The target is a DUF4351 domain-containing protein from Chroococcales.

Target sequence: MRTFYPMSNHLQYQRLSQSQQEKMSALSDALSSVLNYGEEGLLIAIQILNNEKGQMRLSAYDLLWEKLDDIGKKKLIKLLLKS

Starting antibody Fv, numbered sequentially along each chain: VH: QVQLQQSGPGLVKPSGTLSLTCAVSGASIADRGGWSWVRQSPGRGLEWIGGIYHGGRIKYSPSLKSRVTMSVDQPKNQFSLHLTSVTAADTAVYYCARLGLSSSYWGQGTLVTVSS VL: DIQLTQSPSSLSVSVGDRVTITCRASQADENDIAWYQQKPGKAPKLLLYAHDFLASGVPSRFSGSGSGTDFTLTISSLQPEDFATYYCQHRISLNFFGGGTKVEIK

Co-folded model of the target and the binder:
Amino acid sequence: MRTFYPMSNHLQYQRLSQSQQEKMSALSDALSSVLNYGEEGLLIAIQILNNEKGQMRLSAYDLLWEKLDDIGKKKLIKLLLKS
Amino acid sequence: QVQLQQSGPGLVKPSGTLSLTCAVSGASIADRGGWSWVRQSPGRGLEWIGGIYHGGRIKYSPSLKSRVTMSVDQPKNQFSLHLTSVTAADTAVYYCARLGLSSSYWGQGTLVTVSS
Amino acid sequence: DIQLTQSPSSLSVSVGDRVTITCRASQADENDIAWYQQKPGKAPKLLLYAHDFLASGVPSRFSGSGSGTDFTLTISSLQPEDFATYYCQHRISLNFFGGGTKVEIK
């Protein structure tokens, strides 16, 4: 929920940051869920993350990376390089 | 956003223990991974010491593994480095960092000198 | 253990030059090669990851390439703020840094 003006740009930025944190939490849950399905889950996770833009997309890939074991990380790198 | 603040003594006697702490704000250590210590000496460049990963798993550099311990203080949202049996070769700038795939966040660095 | 060998160890260059720095890994694996820029008295800054993806806020004059054991960082037209030391890093399982390449004014 966005707040009303005349809120300062700093306060408005803080609300966007909180919304981004909530979105990141939802992405984390979704990633954990799809990664239970092995390699197909990894492909789905990449599709989910590719719908994001800018800094959120980068942050979402960081979340994915952290959830992967070494084998999954190698697969992710291989898939990123093919794109 | 994520900010890392280092603390700990900058002078350690030979054979002693180097101890540093990194306080994290803007993220929960327990919820994220890649919490690392990296050091840099004038002649050797950057050297990764170890990292704490998702689920609490800790990995250490093979060259330092016998002398290094890392730990997390979850209530304080801090992680720490302990390096035992130090010598002059351990004199370096020590950084804590969060090393992700597409991002990195670094502490301010602490020069630790090993000297009698 | 993976060893990373950077070359050259230093470069003397002018603003506007095309700069190429190499990083060779001791093993052919699915390496996640990251590149960092470091200026004196500052912590390293991530430039590239997975050898050719730009980190947030990094200018497009920085690019990467490579596969197997051989990786490169290229600065297409060096700017005054690009004089720095550059490090490559391998990041899967364990972490290893290259020895660094100092890019300095000619």

Every structure and binding effect described here is a computed prediction, not a measurement.

## Mutant 1

Heavy-chain S102 hydrogen-bonds to the target's L58 backbone and D62. Light-chain F53 rests on target L80, and light-chain I92 on W65, D70, K73 and K74. What consequence does heavy-chain S102L + light-chain F53H + I92W have for binding?

Result: Predicted binding becomes far weaker, and the starting design remains the parent. No reliable complex emerges. A lost hydroxyl or an oversized tryptophan could be responsible, but the substitutions cannot be separated.

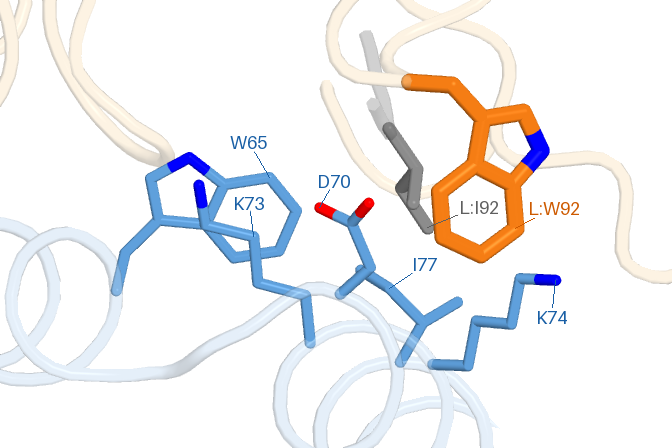
Light-chain I92W overlaid on the parent's pose near W65, D70, K73, K74 and I77, with the old side chain gray, the new one orange and target residues blue. These views use one predicted model apiece and draw its polar contacts as dashes; the description keeps to bonds found in a majority of the models.

## Mutant 2

Light-chain D32, in CDR-L1, lies against target W65 and I77. What verdict would you give D32A?

Result: Favourable; predicted binding goes up, and this becomes the parent. Alanine only grazes I77, while light-chain A50 gains contact with I77 and F53 with L81. Light-chain D29 and S93 lose their polar links to target K74 and D70. Removing a charge from a hydrophobic patch probably outweighs those losses.

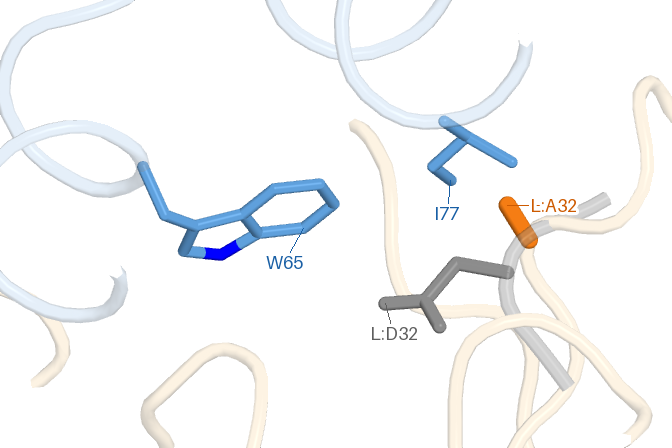
Light-chain D32A beside target W65 and I77.

## Mutant 3

Heavy-chain G100, in CDR-H3, just brushes target D62 and W65. Does G100L help or hurt?

Result: Neither, by prediction, so the parent stays. Leucine settles against D62 and light-chain S56 bonds to target Q55, but heavy-chain R32 loses target L63 and G33 loses its bond to E66. The gains and losses seem to cancel.

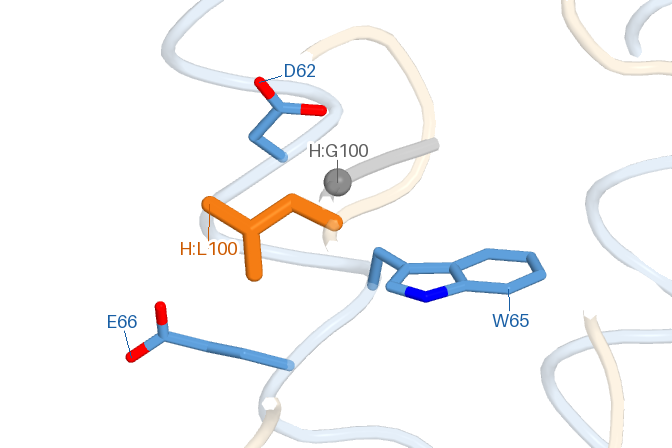
Heavy-chain G100L near target D62, W65 and E66.

## Mutant 4

Heavy-chain S102 bonds to target D62, light-chain A50 touches I77, and light-chain I92 contacts W65, D70, K73 and K74. What follows from heavy-chain S102E + light-chain A50Y + I92W?

Result: Binding is predicted to become much weaker, with no trustworthy pose, and the parent stays. Glutamate may repel D62, and either aromatic may crowd the interface.

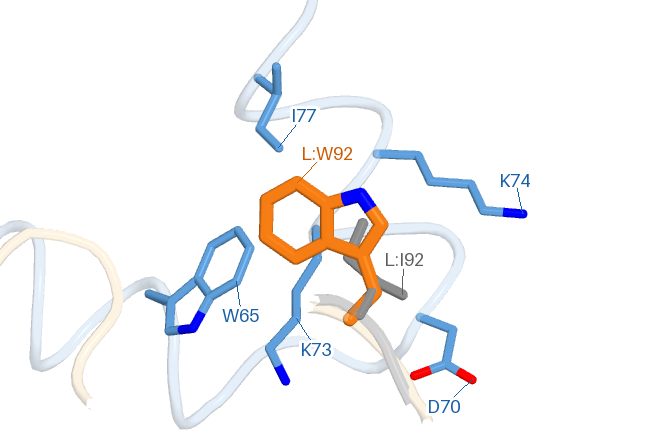
Light-chain I92W overlaid on the parent's pose near target W65, D70, K73, K74 and I77.

## Mutant 5

Heavy-chain R32 touches target L63 and forms a salt bridge with E66. Heavy-chain L101 lies on W65 and bonds to D62 through its backbone, while light-chain A50 touches I77. What is your verdict on heavy-chain R32K + L101Y + light-chain A50S?

Result: Strongly unfavourable for predicted binding; the parent stays. Without a dependable pose, contacts cannot tell us which substitution matters.

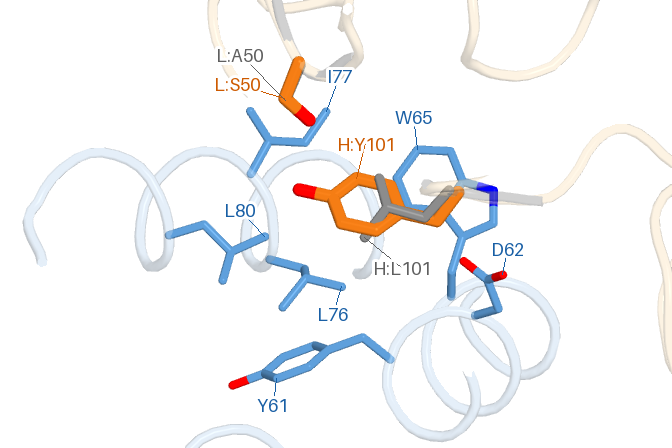
Heavy-chain L101Y and light-chain A50S overlaid on the parent's pose near target Y61, D62, W65, L76, I77 and L80.

## Mutant 6

Light-chain Y49, a framework residue, grazes target L58. Does Y49L help or hurt?

Result: It hurts predicted binding, and the parent stays. Leucine skims I77 instead. Despite gains elsewhere, light-chain F53 loses target L80 and L81, and light-chain N31 loses L81. The tyrosine may help position these neighbours.

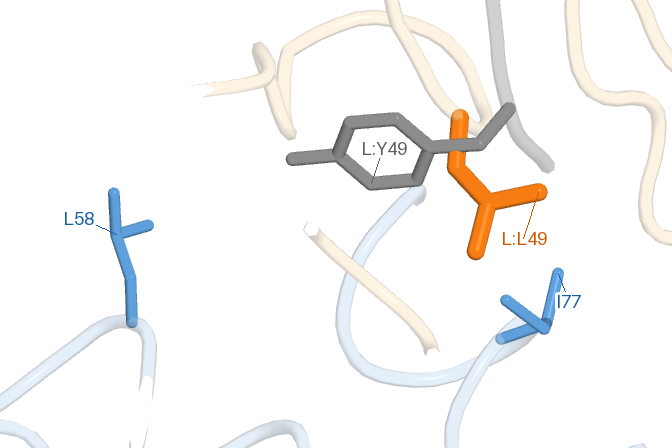
Light-chain Y49L with target L58 and I77.

## Mutant 7

Heavy-chain L101 leans on target W65, its backbone bonded to D62. What consequence does L101Y have alone?

Result: Predicted binding becomes far weaker, so the parent stays. Tyrosine keeps the bond and touches Y61, D62 and W65, but the pose shifts. Light-chain A50 loses target I77, and N31 and F53 lose L81. The ring appears too large to fit without displacing the light chain.

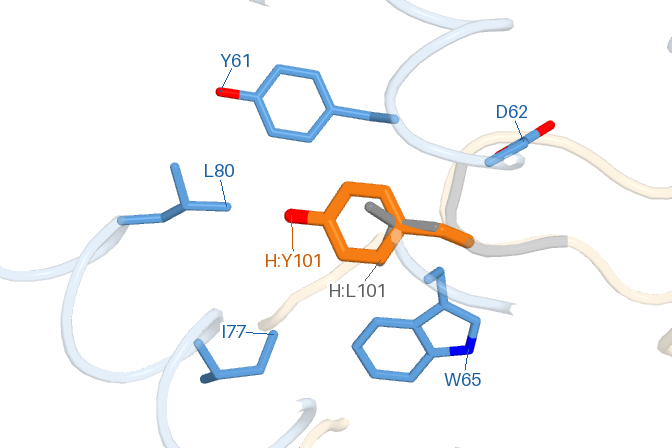
Heavy-chain L101Y, with the parent overlaid on the new pose, near target Y61, D62, W65, I77 and L80.

## Mutant 8

Heavy-chain S102 bonds to target D62 through both backbone and side chain. How would you judge S102T?

Result: Favourable; modelled binding rises, giving a new parent. Threonine keeps both bonds and restores the starting design's packing and backbone bond to target L58. It probably suits this site by retaining the hydroxyl while adding a small methyl group.

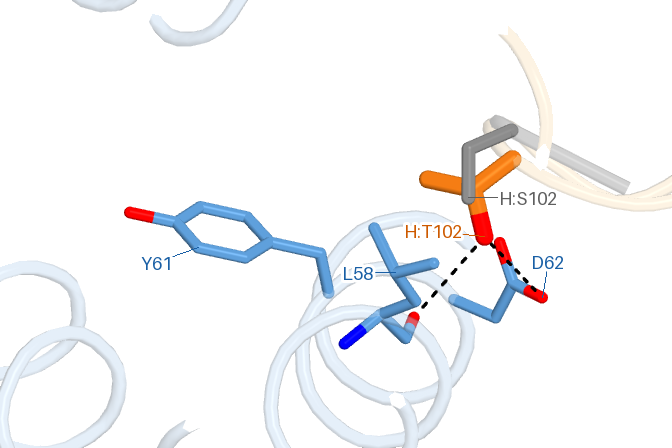
Heavy-chain S102T beside target L58, Y61 and D62.

## Mutant 9

Heavy-chain T102 holds target L58 and D62, heavy-chain S103 also bonds to D62, and light-chain S56 skims Q55 and L58. Does heavy-chain T102E + S103N + light-chain S56I help or hurt?

Result: It hurts predicted binding badly, and the parent stays. E102 merely touches L58, and N103 has no stable contact. I56 reaches target L11, Q55 and L58, and heavy-chain R32 pairs with D62, but these apparently cannot replace the lost hydrogen bonds.

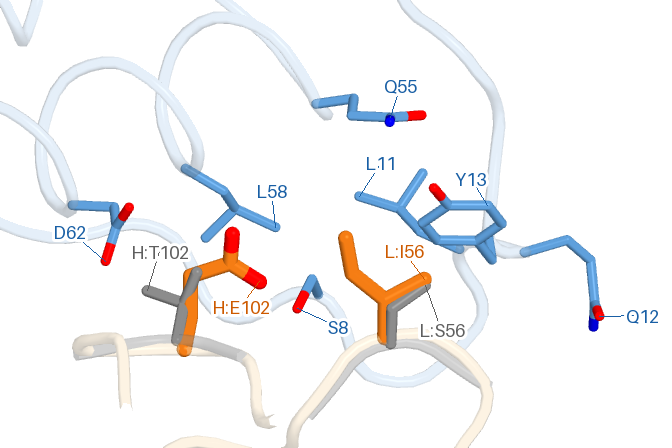
Heavy-chain T102E and light-chain S56I, with the parent overlaid on the new pose, near target L11, Q55, L58 and D62.

## Mutant 10

Light-chain N31 rests against target L81. What does N31H do to binding?

Result: Predicted binding is essentially unchanged, and the parent stays. Histidine only grazes I77, while light-chain E30 gains contact with target K74. This position seems to tolerate some variation.

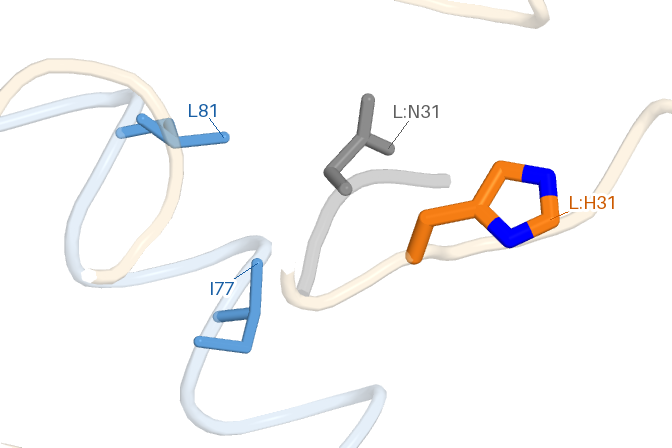
Light-chain N31H near target I77 and L81.

## Mutant 11

Light-chain A50, in CDR-L2, now lightly touches target I77 and L81. What verdict would you give A50W?

Result: Very unfavourable; predicted binding drops, no credible pose is found, and the parent stays. Tryptophan probably does not fit here, so a light contact need not mean spare room.

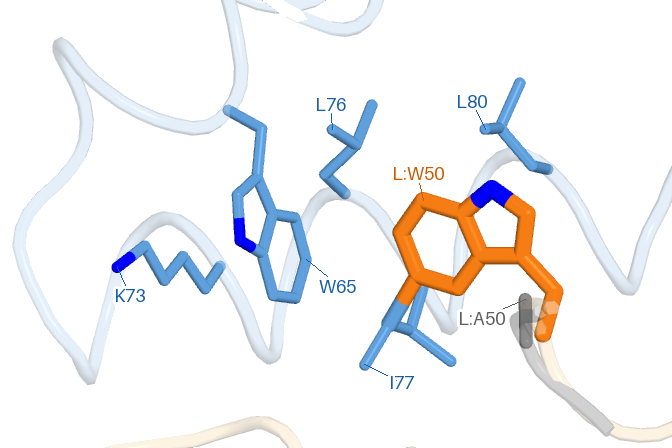
Light-chain A50W with target W65, K73, L76, I77 and L80.

## Mutant 12

Heavy-chain S103 bonds to target D62, light-chain N31 touches L81, and light-chain S93 brushes D70. Does heavy-chain S103P + light-chain N31D + S93G help or hurt?

Result: It greatly hurts computed binding; the parent stays. D31 and G93 keep similar contacts, but P103 loses D62 and the pose shifts. Heavy-chain L101 also loses its D62 bond, and R98 its salt bridge with target E66. Proline, which cannot donate a hydrogen bond, is a likely but unproven cause.

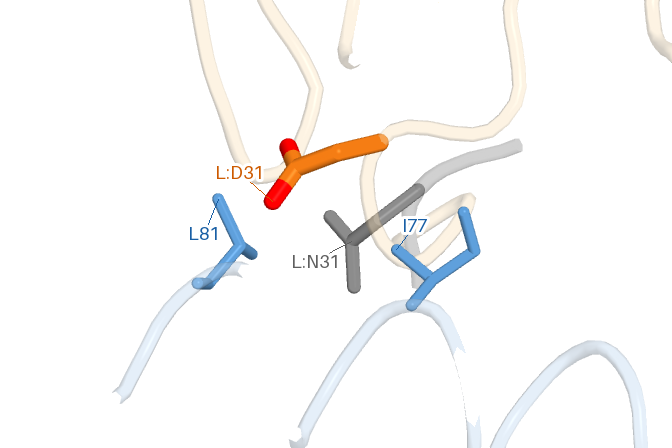
Light-chain N31D near target I77 and L81.

## Mutant 13

Heavy-chain G33 bonds to target E66 through its backbone, heavy-chain R98 forms a salt bridge with E66, and light-chain N31 touches L81. What consequence does heavy-chain G33L + R98K + light-chain N31K have?

Result: Predicted binding becomes stronger, and this is the new parent. All three interactions survive, and L33 adds packing on E66. Heavy-chain H54 moves from E66 to the target's K67 backbone and the L68–D69 loop. The broader contact may explain the gain, though no single substitution can be credited.

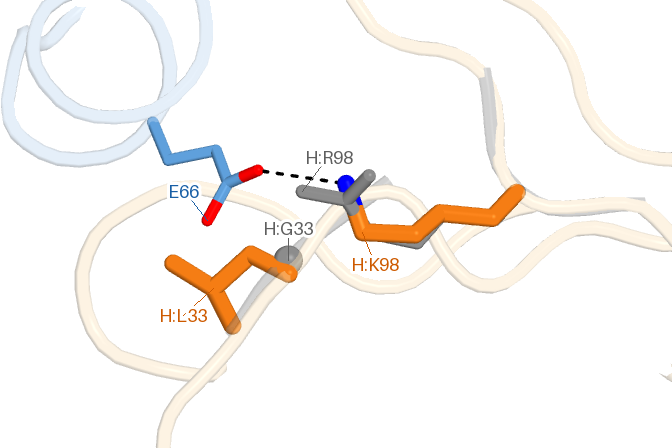
Heavy-chain G33L and R98K around target E66.

## Mutant 14

Heavy-chain T102 holds target L58 and D62. In CDR-L3, light-chain I92 contacts W65, D70, K73 and K74, and S93 brushes D70. What is your verdict on heavy-chain T102S + light-chain I92Y + S93T?

Result: Strongly unfavourable; expected binding goes down, and the parent stays. Y92 keeps the same partners and T93 bonds to D70, but S102 loses L58. Heavy-chain K59 loses its salt bridge with D70, and light-chain E30 loses K74. Undoing the helpful threonine probably contributes, and tyrosine's bulk may too.

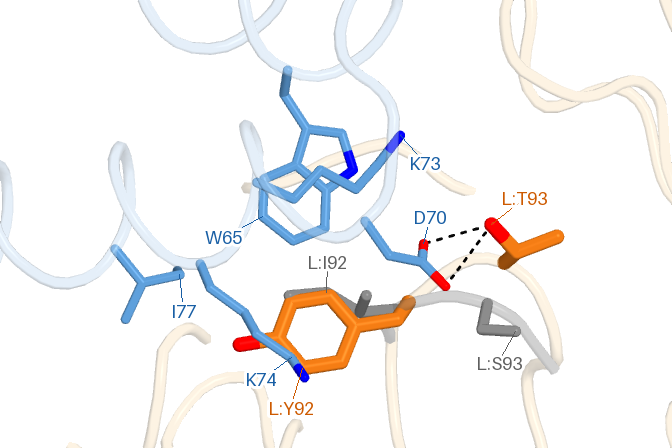
Light-chain I92Y and S93T, with the parent overlaid on the new pose, near target W65, D70, K73, K74 and I77.

## Mutant 15

Light-chain S93 makes only glancing contact with target D70. Does S93V help or hurt?

Result: Neither; predicted binding is flat, and the parent stays. Valine lies against D70 and bonds to it through the backbone. These contacts do not explain the lack of gain.

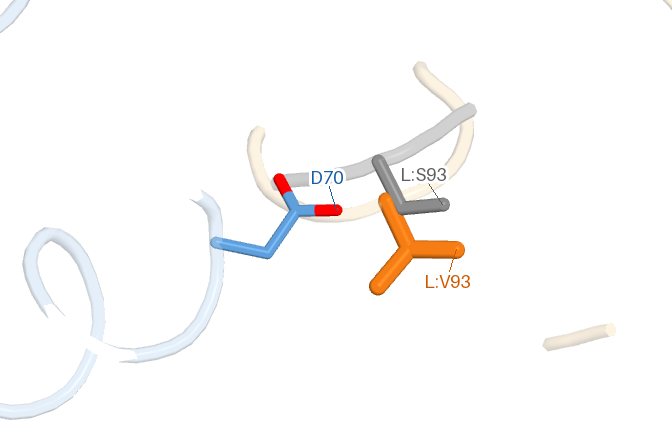
Light-chain S93V beside target D70.

## What the target wants

The best design is mutant 13, carrying heavy-chain G33L + R98K + S102T and light-chain N31K + D32A. It has a confidently modelled interface and is predicted to bind far better than the start.

Final sequence: VH: QVQLQQSGPGLVKPSGTLSLTCAVSGASIADRLGWSWVRQSPGRGLEWIGGIYHGGRIKYSPSLKSRVTMSVDQPKNQFSLHLTSVTAADTAVYYCAKLGLTSSYWGQGTLVTVSS VL: DIQLTQSPSSLSVSVGDRVTITCRASQADEKAIAWYQQKPGKAPKLLLYAHDFLASGVPSRFSGSGSGTDFTLTISSLQPEDFATYYCQHRISLNFFGGGTKVEIK

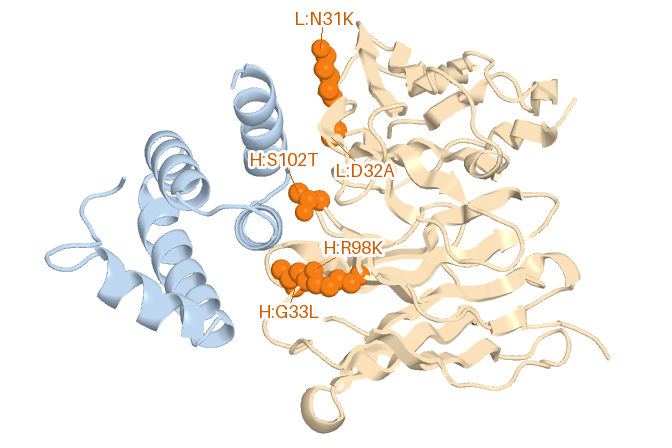
The final complex, with the target pale blue, the binder pale orange and side chains that differ from the start as orange spheres.

The predictions favor polar partners for the target's acidic residues. D62 takes hydroxyls from heavy-chain T102 and S103, with threonine also reaching L58. E66 pairs with the positive heavy-chain R32 and K98, and D70 with heavy-chain K59. Heavy-chain L33 and H54 extend the contact from E66 into the adjacent loop.

On the hydrophobic side, the favored design has aliphatic residues, heavy-chain L101 and light-chain I92, on target W65. It keeps light-chain 32 and 50 small and uncharged near I77, retains light-chain Y49, and covers L80 and L81 with light-chain F53.

The predictions argue against tyrosine at heavy-chain 101, tryptophan at light-chain 50 and aspartate at light-chain 32. Aromatics at light-chain 92 and loss of the hydroxyl at heavy-chain 102 or 103 also look risky, although they appear only in combined mutants.